# Fitting a minibinder to the acetyltransferase GCN5

The site on this GCN5 acetyltransferase from Pseudomonadota poses a mixed chemical problem. Prolines, aliphatic side chains and aromatic rings lie among charged residues and exposed backbone, so a binder has to cover greasy surface without stranding polar groups away from water.

The target sequence: MNEIAIRSTGLDDVQAVAEFHVRSWRHTYRNLAPPHAYAILDVPYRRKMWTRKLSADDRTLIVLVAETAGRIVGMGAAGGSSKPEYGGRGAIRSLYVDSDFKRRGIGRLLLSRLAIHLTNAKYRGAALSVVRENAPAIAFYRSLNGRQIGEYVDSGPVWQSHNLVFAWDDLASLVG

The starting minibinder, 63 residues long: VSEEEVEIIQNQIQKGYIQILEKDHPELKEEFPSVEEFKKLSPEEQKKTFQELIDAIGQGEDF

All structures and binding effects here are computed predictions, not experimental findings. Each mutation is made in the binder and judged against the parent, the best design up to that point.

## Ile54Val

Ile54, in helix 4, rests against the target's Tyr45 and Val158. With valine, predicted binding deteriorates. The shorter side chain keeps Val158 but loses Tyr45, so the missing carbon probably matters for reaching the ring.

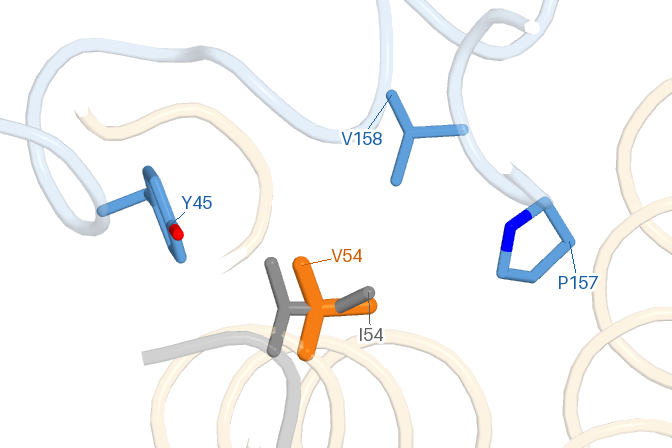
Ile54Val near target Tyr45, Pro157 and Val158, with the old side chain gray, the new one orange and target residues blue. Here and below, any dashes link polar atoms that lie close in one sampled model; the discussion ignores those that don't recur across predictions.

## Gly16Ala

Gly16, in helix 1, just grazes the target's Pro157. We'd expect the alanine mutant to bind more weakly than the parent. The methyl only brushes target His36 and Pro157, while contacts shift elsewhere and binder Glu52 loses its salt bridge to target Lys48. There may be little room here for a side chain.

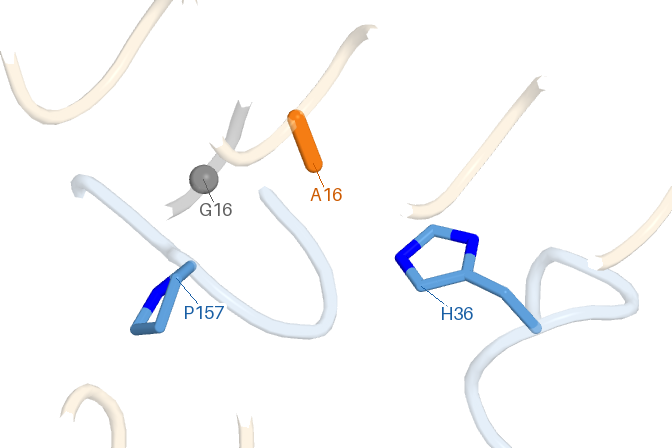
Gly16Ala beside target His36 and Pro157.

## Lys47Glu

Lys47, in helix 4, forms a salt bridge with target Asp42 and a hydrogen bond to the backbone of target Ala39. Under this charge reversal, predicted affinity falls sharply. No reliable bound structure emerges, but glutamate would presumably repel Asp42, and it cannot donate that hydrogen bond.

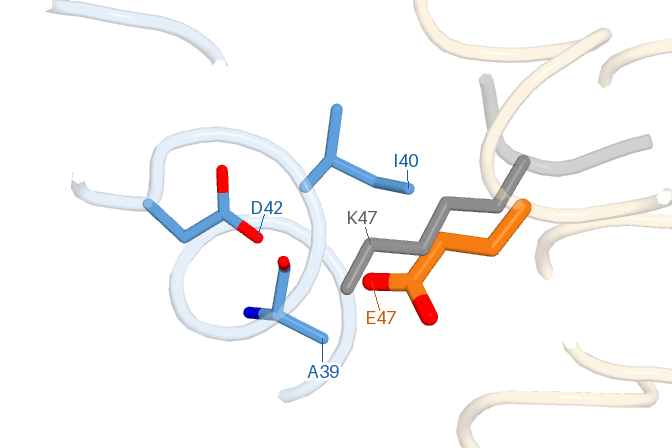
Lys47Glu with target Ala39, Ile40 and Asp42.

## Asp62Pro

Asp62, in the binder's C-terminal loop, pairs with the target's Lys83 and Arg93. Of the parent and the proline mutant, the better predicted binder is the parent. Proline lies against target Leu41 and Tyr45 instead, with a backbone hydrogen bond to target Arg46, which apparently does not repay the lost salt bridges.

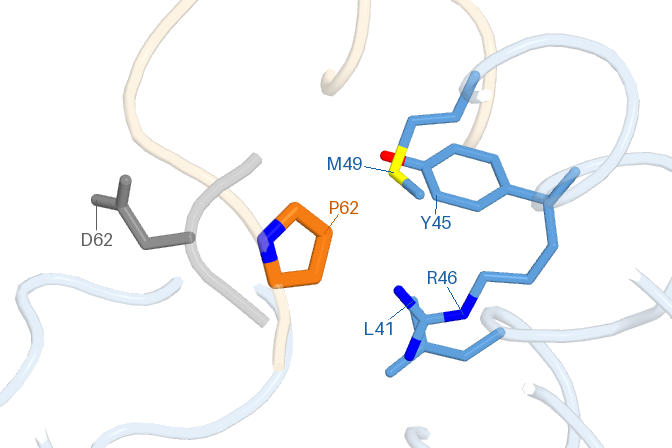
Asp62Pro, with the old binder laid onto the new pose, near target Leu41, Tyr45, Arg46 and Met49.

## Gln59Gly

Gln59, in the same loop, nestles against target Gly156 and Val158 and hydrogen-bonds to their backbone. The takeaway for glycine is that modelled binding deteriorates badly. Only the residue's main-chain bond to target Tyr45 survives. Losing the side chain likely removes a tether and loosens the loop as well.

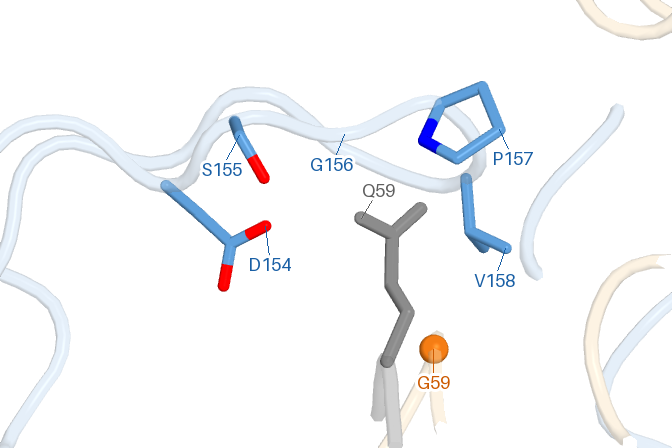
Gln59Gly alongside the target segment from Asp154 to Val158.

## Glu5Ile

Glu5, early in helix 1, has no lasting contact with the target. We'd expect the isoleucine mutant to bind more strongly than the parent, and it is carried forward. Ile5 lightly touches target Pro35, and binder Ile9 now settles against that proline too. A nonpolar neighbor may suit the ring better than a carboxylate, though the Ile9 contact also appears in mutants that fare worse.

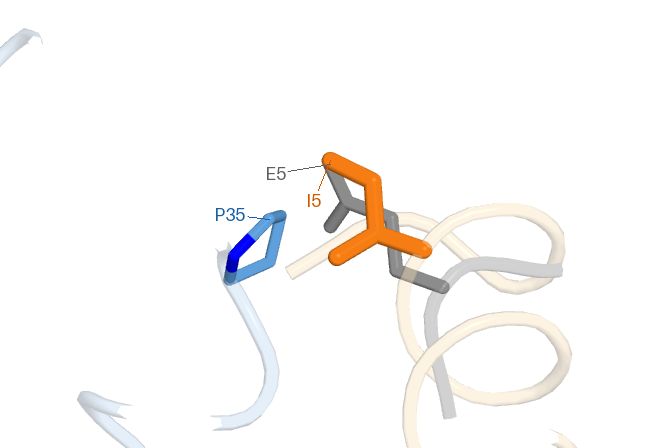
Glu5Ile next to target Pro35.

## Glu61Tyr

In the starting structure, loop residue Glu61 forms salt bridges with target Arg52 and Lys53. With tyrosine, computed affinity drops steeply. The new residue meets target Leu41 and Val158 and hydrogen-bonds to Arg46 and Gly156, while binder Gln19 and Gln59 lose bonds to the target backbone. The loop seems to rearrange, at a cost in charge pairing and polar contacts.

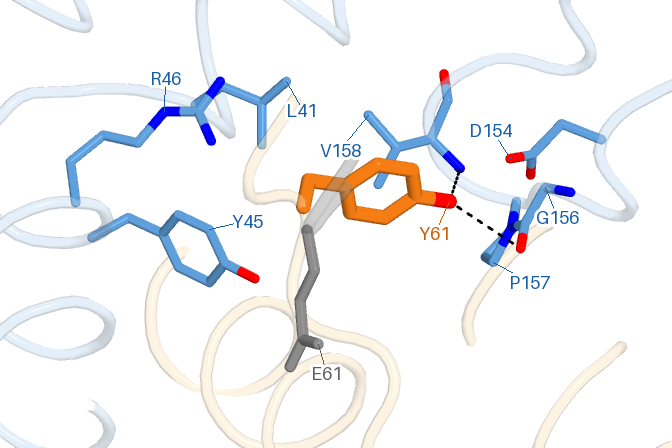
Glu61Tyr among target residues including Leu41, Arg46, Gly156 and Val158.

## Lys29Tyr

Lys29, in helix 2, does not engage the target consistently. Between the parent and the tyrosine mutant, neither is clearly the better predicted binder, so lysine stays. Tyrosine finds no steady partner either, which probably explains the indifference.

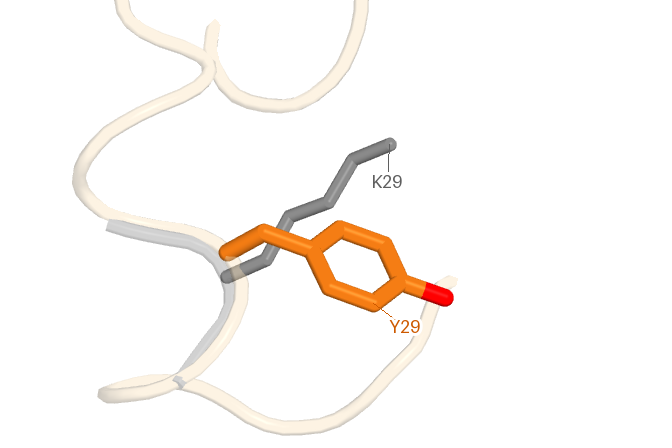
Lys29Tyr, with no target residue close enough to draw.

## Gln51Met

Gln51, in helix 4, hydrogen-bonds to the target's Asp42 and Ile40 backbone while leaning on its Tyr45. With methionine, predicted binding deteriorates severely. The mutant cannot be placed on the target with confidence. Methionine has similar reach but no amide, so the hydrogen bonds are the likely loss.

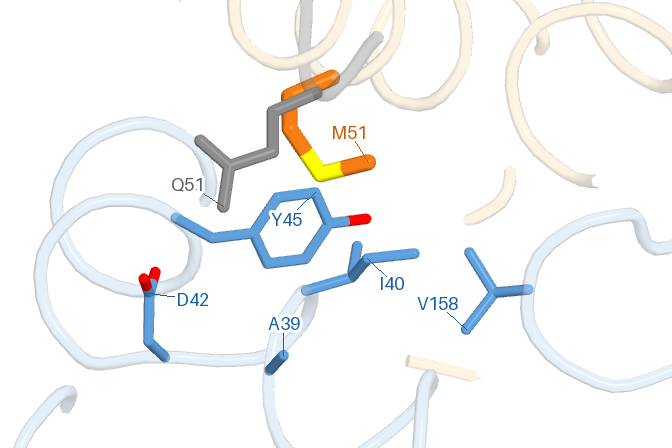
Gln51Met with target Ala39, Ile40, Asp42, Tyr45 and Val158.

## Ile57Ser

Ile57, in helix 4, makes no persistent target contact. For the serine mutant, we'd expect stronger binding than the parent's, and it becomes the new parent, retaining Ile5. Serine has no steady partner either. Elsewhere, binder Gln19, Asp55 and Phe63 gain packing against target Pro157, Arg52 and Trp159 respectively, while binder Gln59 gives up some contacts. The neighboring loop may be settling differently, but the contacts offer no clear cause.

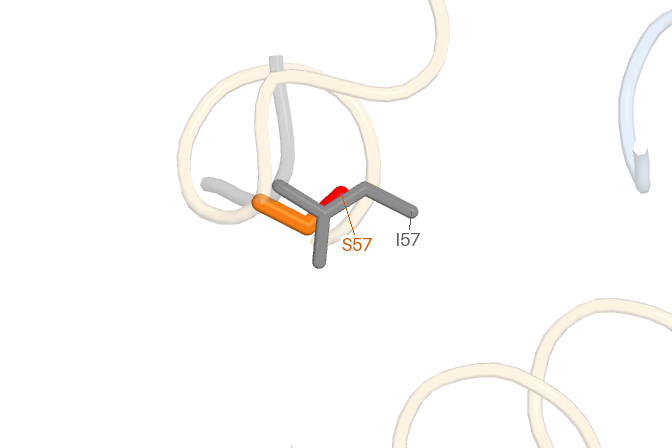
Ile57Ser, with no target residue near enough to show.

## Ile20Gln

Ile20, in helix 1, sits against target Pro157. Under the change to glutamine, modelled affinity moves far downward. Glutamine still reaches the proline, although binder Ile9 slips off target Pro35. An amide is probably a poor substitute for hydrocarbon against a nonpolar ring.

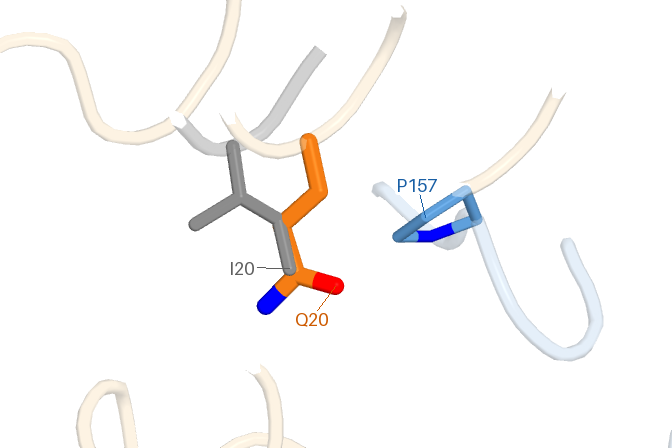
Ile20Gln beside target Pro157.

## Phe50Ile

Phe50, in helix 4, spans target Ile40 and Pro157. Of the parent and the isoleucine mutant, the parent is predicted to bind far better. Isoleucine keeps both partners, but the contacts of helix 1 shift: binder Ile9 leaves target Pro35 and Ala39, and binder Ile13 leaves Ile40. The larger ring may be what seats the two helices together on the target.

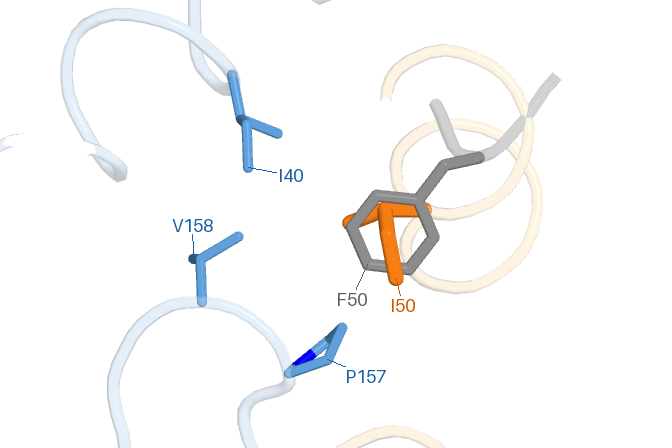
Phe50Ile with target Ile40, Pro157 and Val158.

## Gln51Ile

Here isoleucine replaces Gln51, whose amide bonds to target Ile40 and Asp42. The takeaway is a large loss of predicted binding. As with methionine, no trustworthy pose results. That two differently shaped nonpolar residues fare so poorly suggests a need for hydrogen bonding.

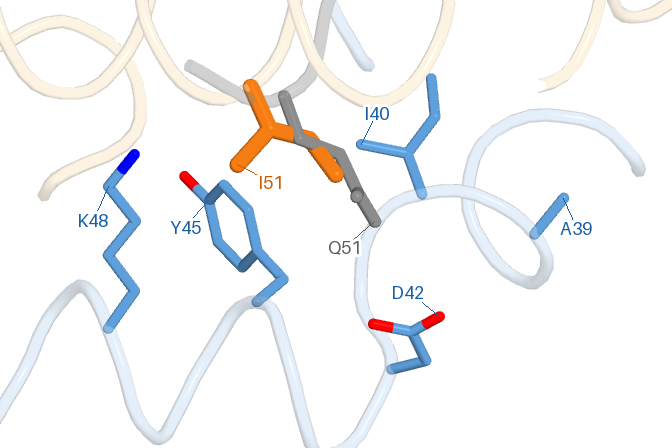
Gln51Ile with target Ala39, Ile40, Asp42, Tyr45 and Lys48.

## Gln19Ile

In this parent, Gln19 of helix 1 hydrogen-bonds to the backbone of target Ser155 and lies against Pro157. We'd expect the isoleucine mutant to bind much more weakly. It merely skims the proline and cannot make the hydrogen bond, so the position seems to need glutamine's reach and polar tip.

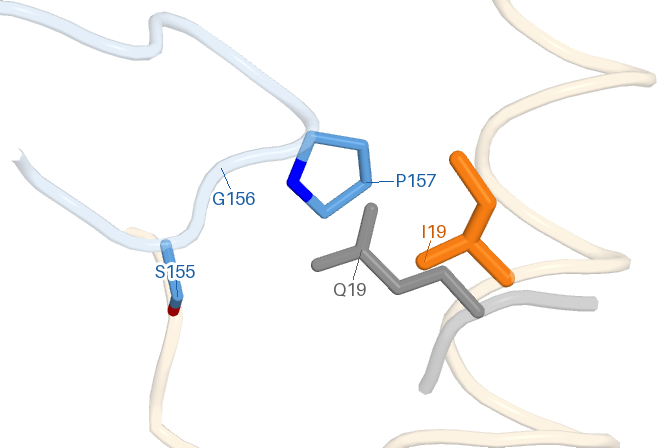
Gln19Ile near target Ser155, Gly156 and Pro157.

## Phe63Asn

The binder's last residue, Phe63, tucks among target Trp25, Leu41, Asp154, Val158 and Trp159, its backbone bonding to target His21 and Arg46. With asparagine, computed affinity moves downward. Only glancing contacts remain, presumably because a small polar group cannot fill this largely hydrophobic pocket.

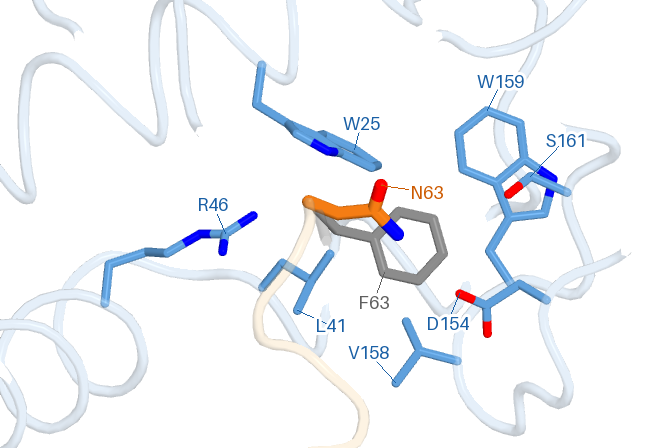
Phe63Asn amid target residues including Trp25, Leu41, Arg46, Val158 and Trp159.

## Ile9Ser

Ile9, in helix 1, covers target Pro35, His36 and Ala39. Between the parent and the serine mutant, the better predicted binder is the parent, by a wide margin. Serine retains only His36, and binder Gln19 loses its hold on target Ser155 and Pro157. Nonpolar bulk here may steady the whole helix.

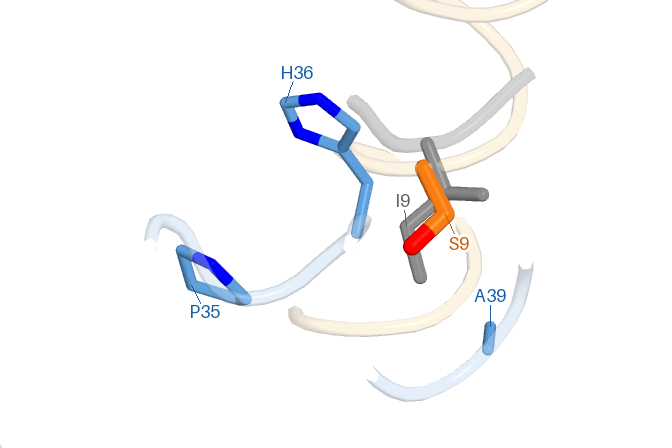
Ile9Ser facing target Pro35, His36 and Ala39.

## Glu7Lys

Glu7, also in helix 1, has no regular partner on the target. With lysine, predicted binding holds about steady, and the parent is kept. Lysine likewise stays clear of the target, which is probably why the reversed charge is tolerated.

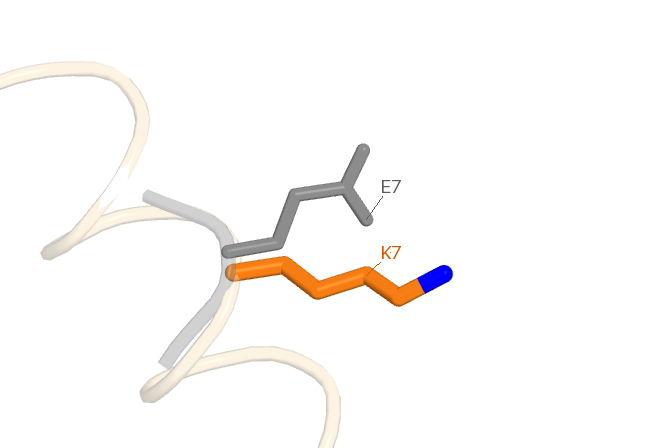
Glu7Lys, with no target residue within drawing range.

## Gly16Ile

Isoleucine now replaces Gly16, which lies at the very edge of target Pro157. Under this mutation, predicted affinity falls a long way. Ile16 presses against target His36 and Pro157, but binder Gln19 and Phe50 both lose Pro157, and Gln19 loses its bond to target Ser155. Together with the milder penalty for alanine, this suggests that a side chain here acts as a wedge.

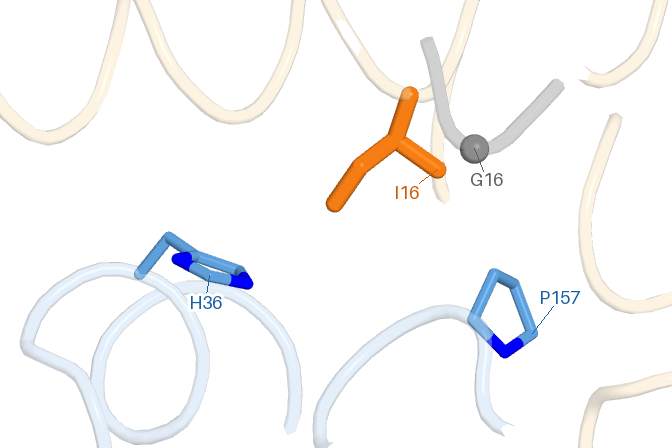
Gly16Ile beside target His36 and Pro157.

## The design with Glu5Ile and Ile57Ser

The best design overall carries Glu5Ile and Ile57Ser. It is predicted to bind far better than the starting design, and its interface is modelled with confidence.

Its sequence: VSEEIVEIIQNQIQKGYIQILEKDHPELKEEFPSVEEFKKLSPEEQKKTFQELIDASGQGEDF

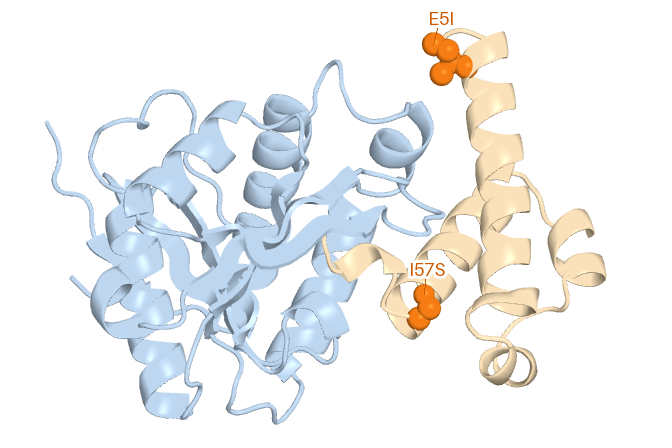
The whole final complex, with the target pale blue, the binder pale orange and the Glu5Ile and Ile57Ser side chains as orange spheres.

## What this target wants from a binder

The predictions favor a nonpolar face on helices 1 and 4. That means binder Ile9 over target Pro35 and Ala39, Ile20 on target Pro157, an aromatic Phe50 across target Ile40 and Pro157, and Ile54 reaching target Tyr45. Glycine at binder position 16 appears to let this face approach closely.

They also favor specific polar partners. Binder Lys47 and Gln51 serve target Asp42 and the nearby backbone, while binder Gln19 and Gln59 bond to the backbone of target Ser155 and Gly156. The binder's tail does best with acidic Glu61 and Asp62 facing target Lys53, Lys83 and Arg93, and with Phe63 against the target's tryptophans.

The changes to avoid are shrinking the hydrophobic anchors or making them polar, removing or reversing paired charges, stripping out hydrogen-bonding amides, and adding bulk at position 16. Both predicted gains come from the margins, with isoleucine at binder position 5 and serine at 57, where the original side chains have no steady target contact to lose.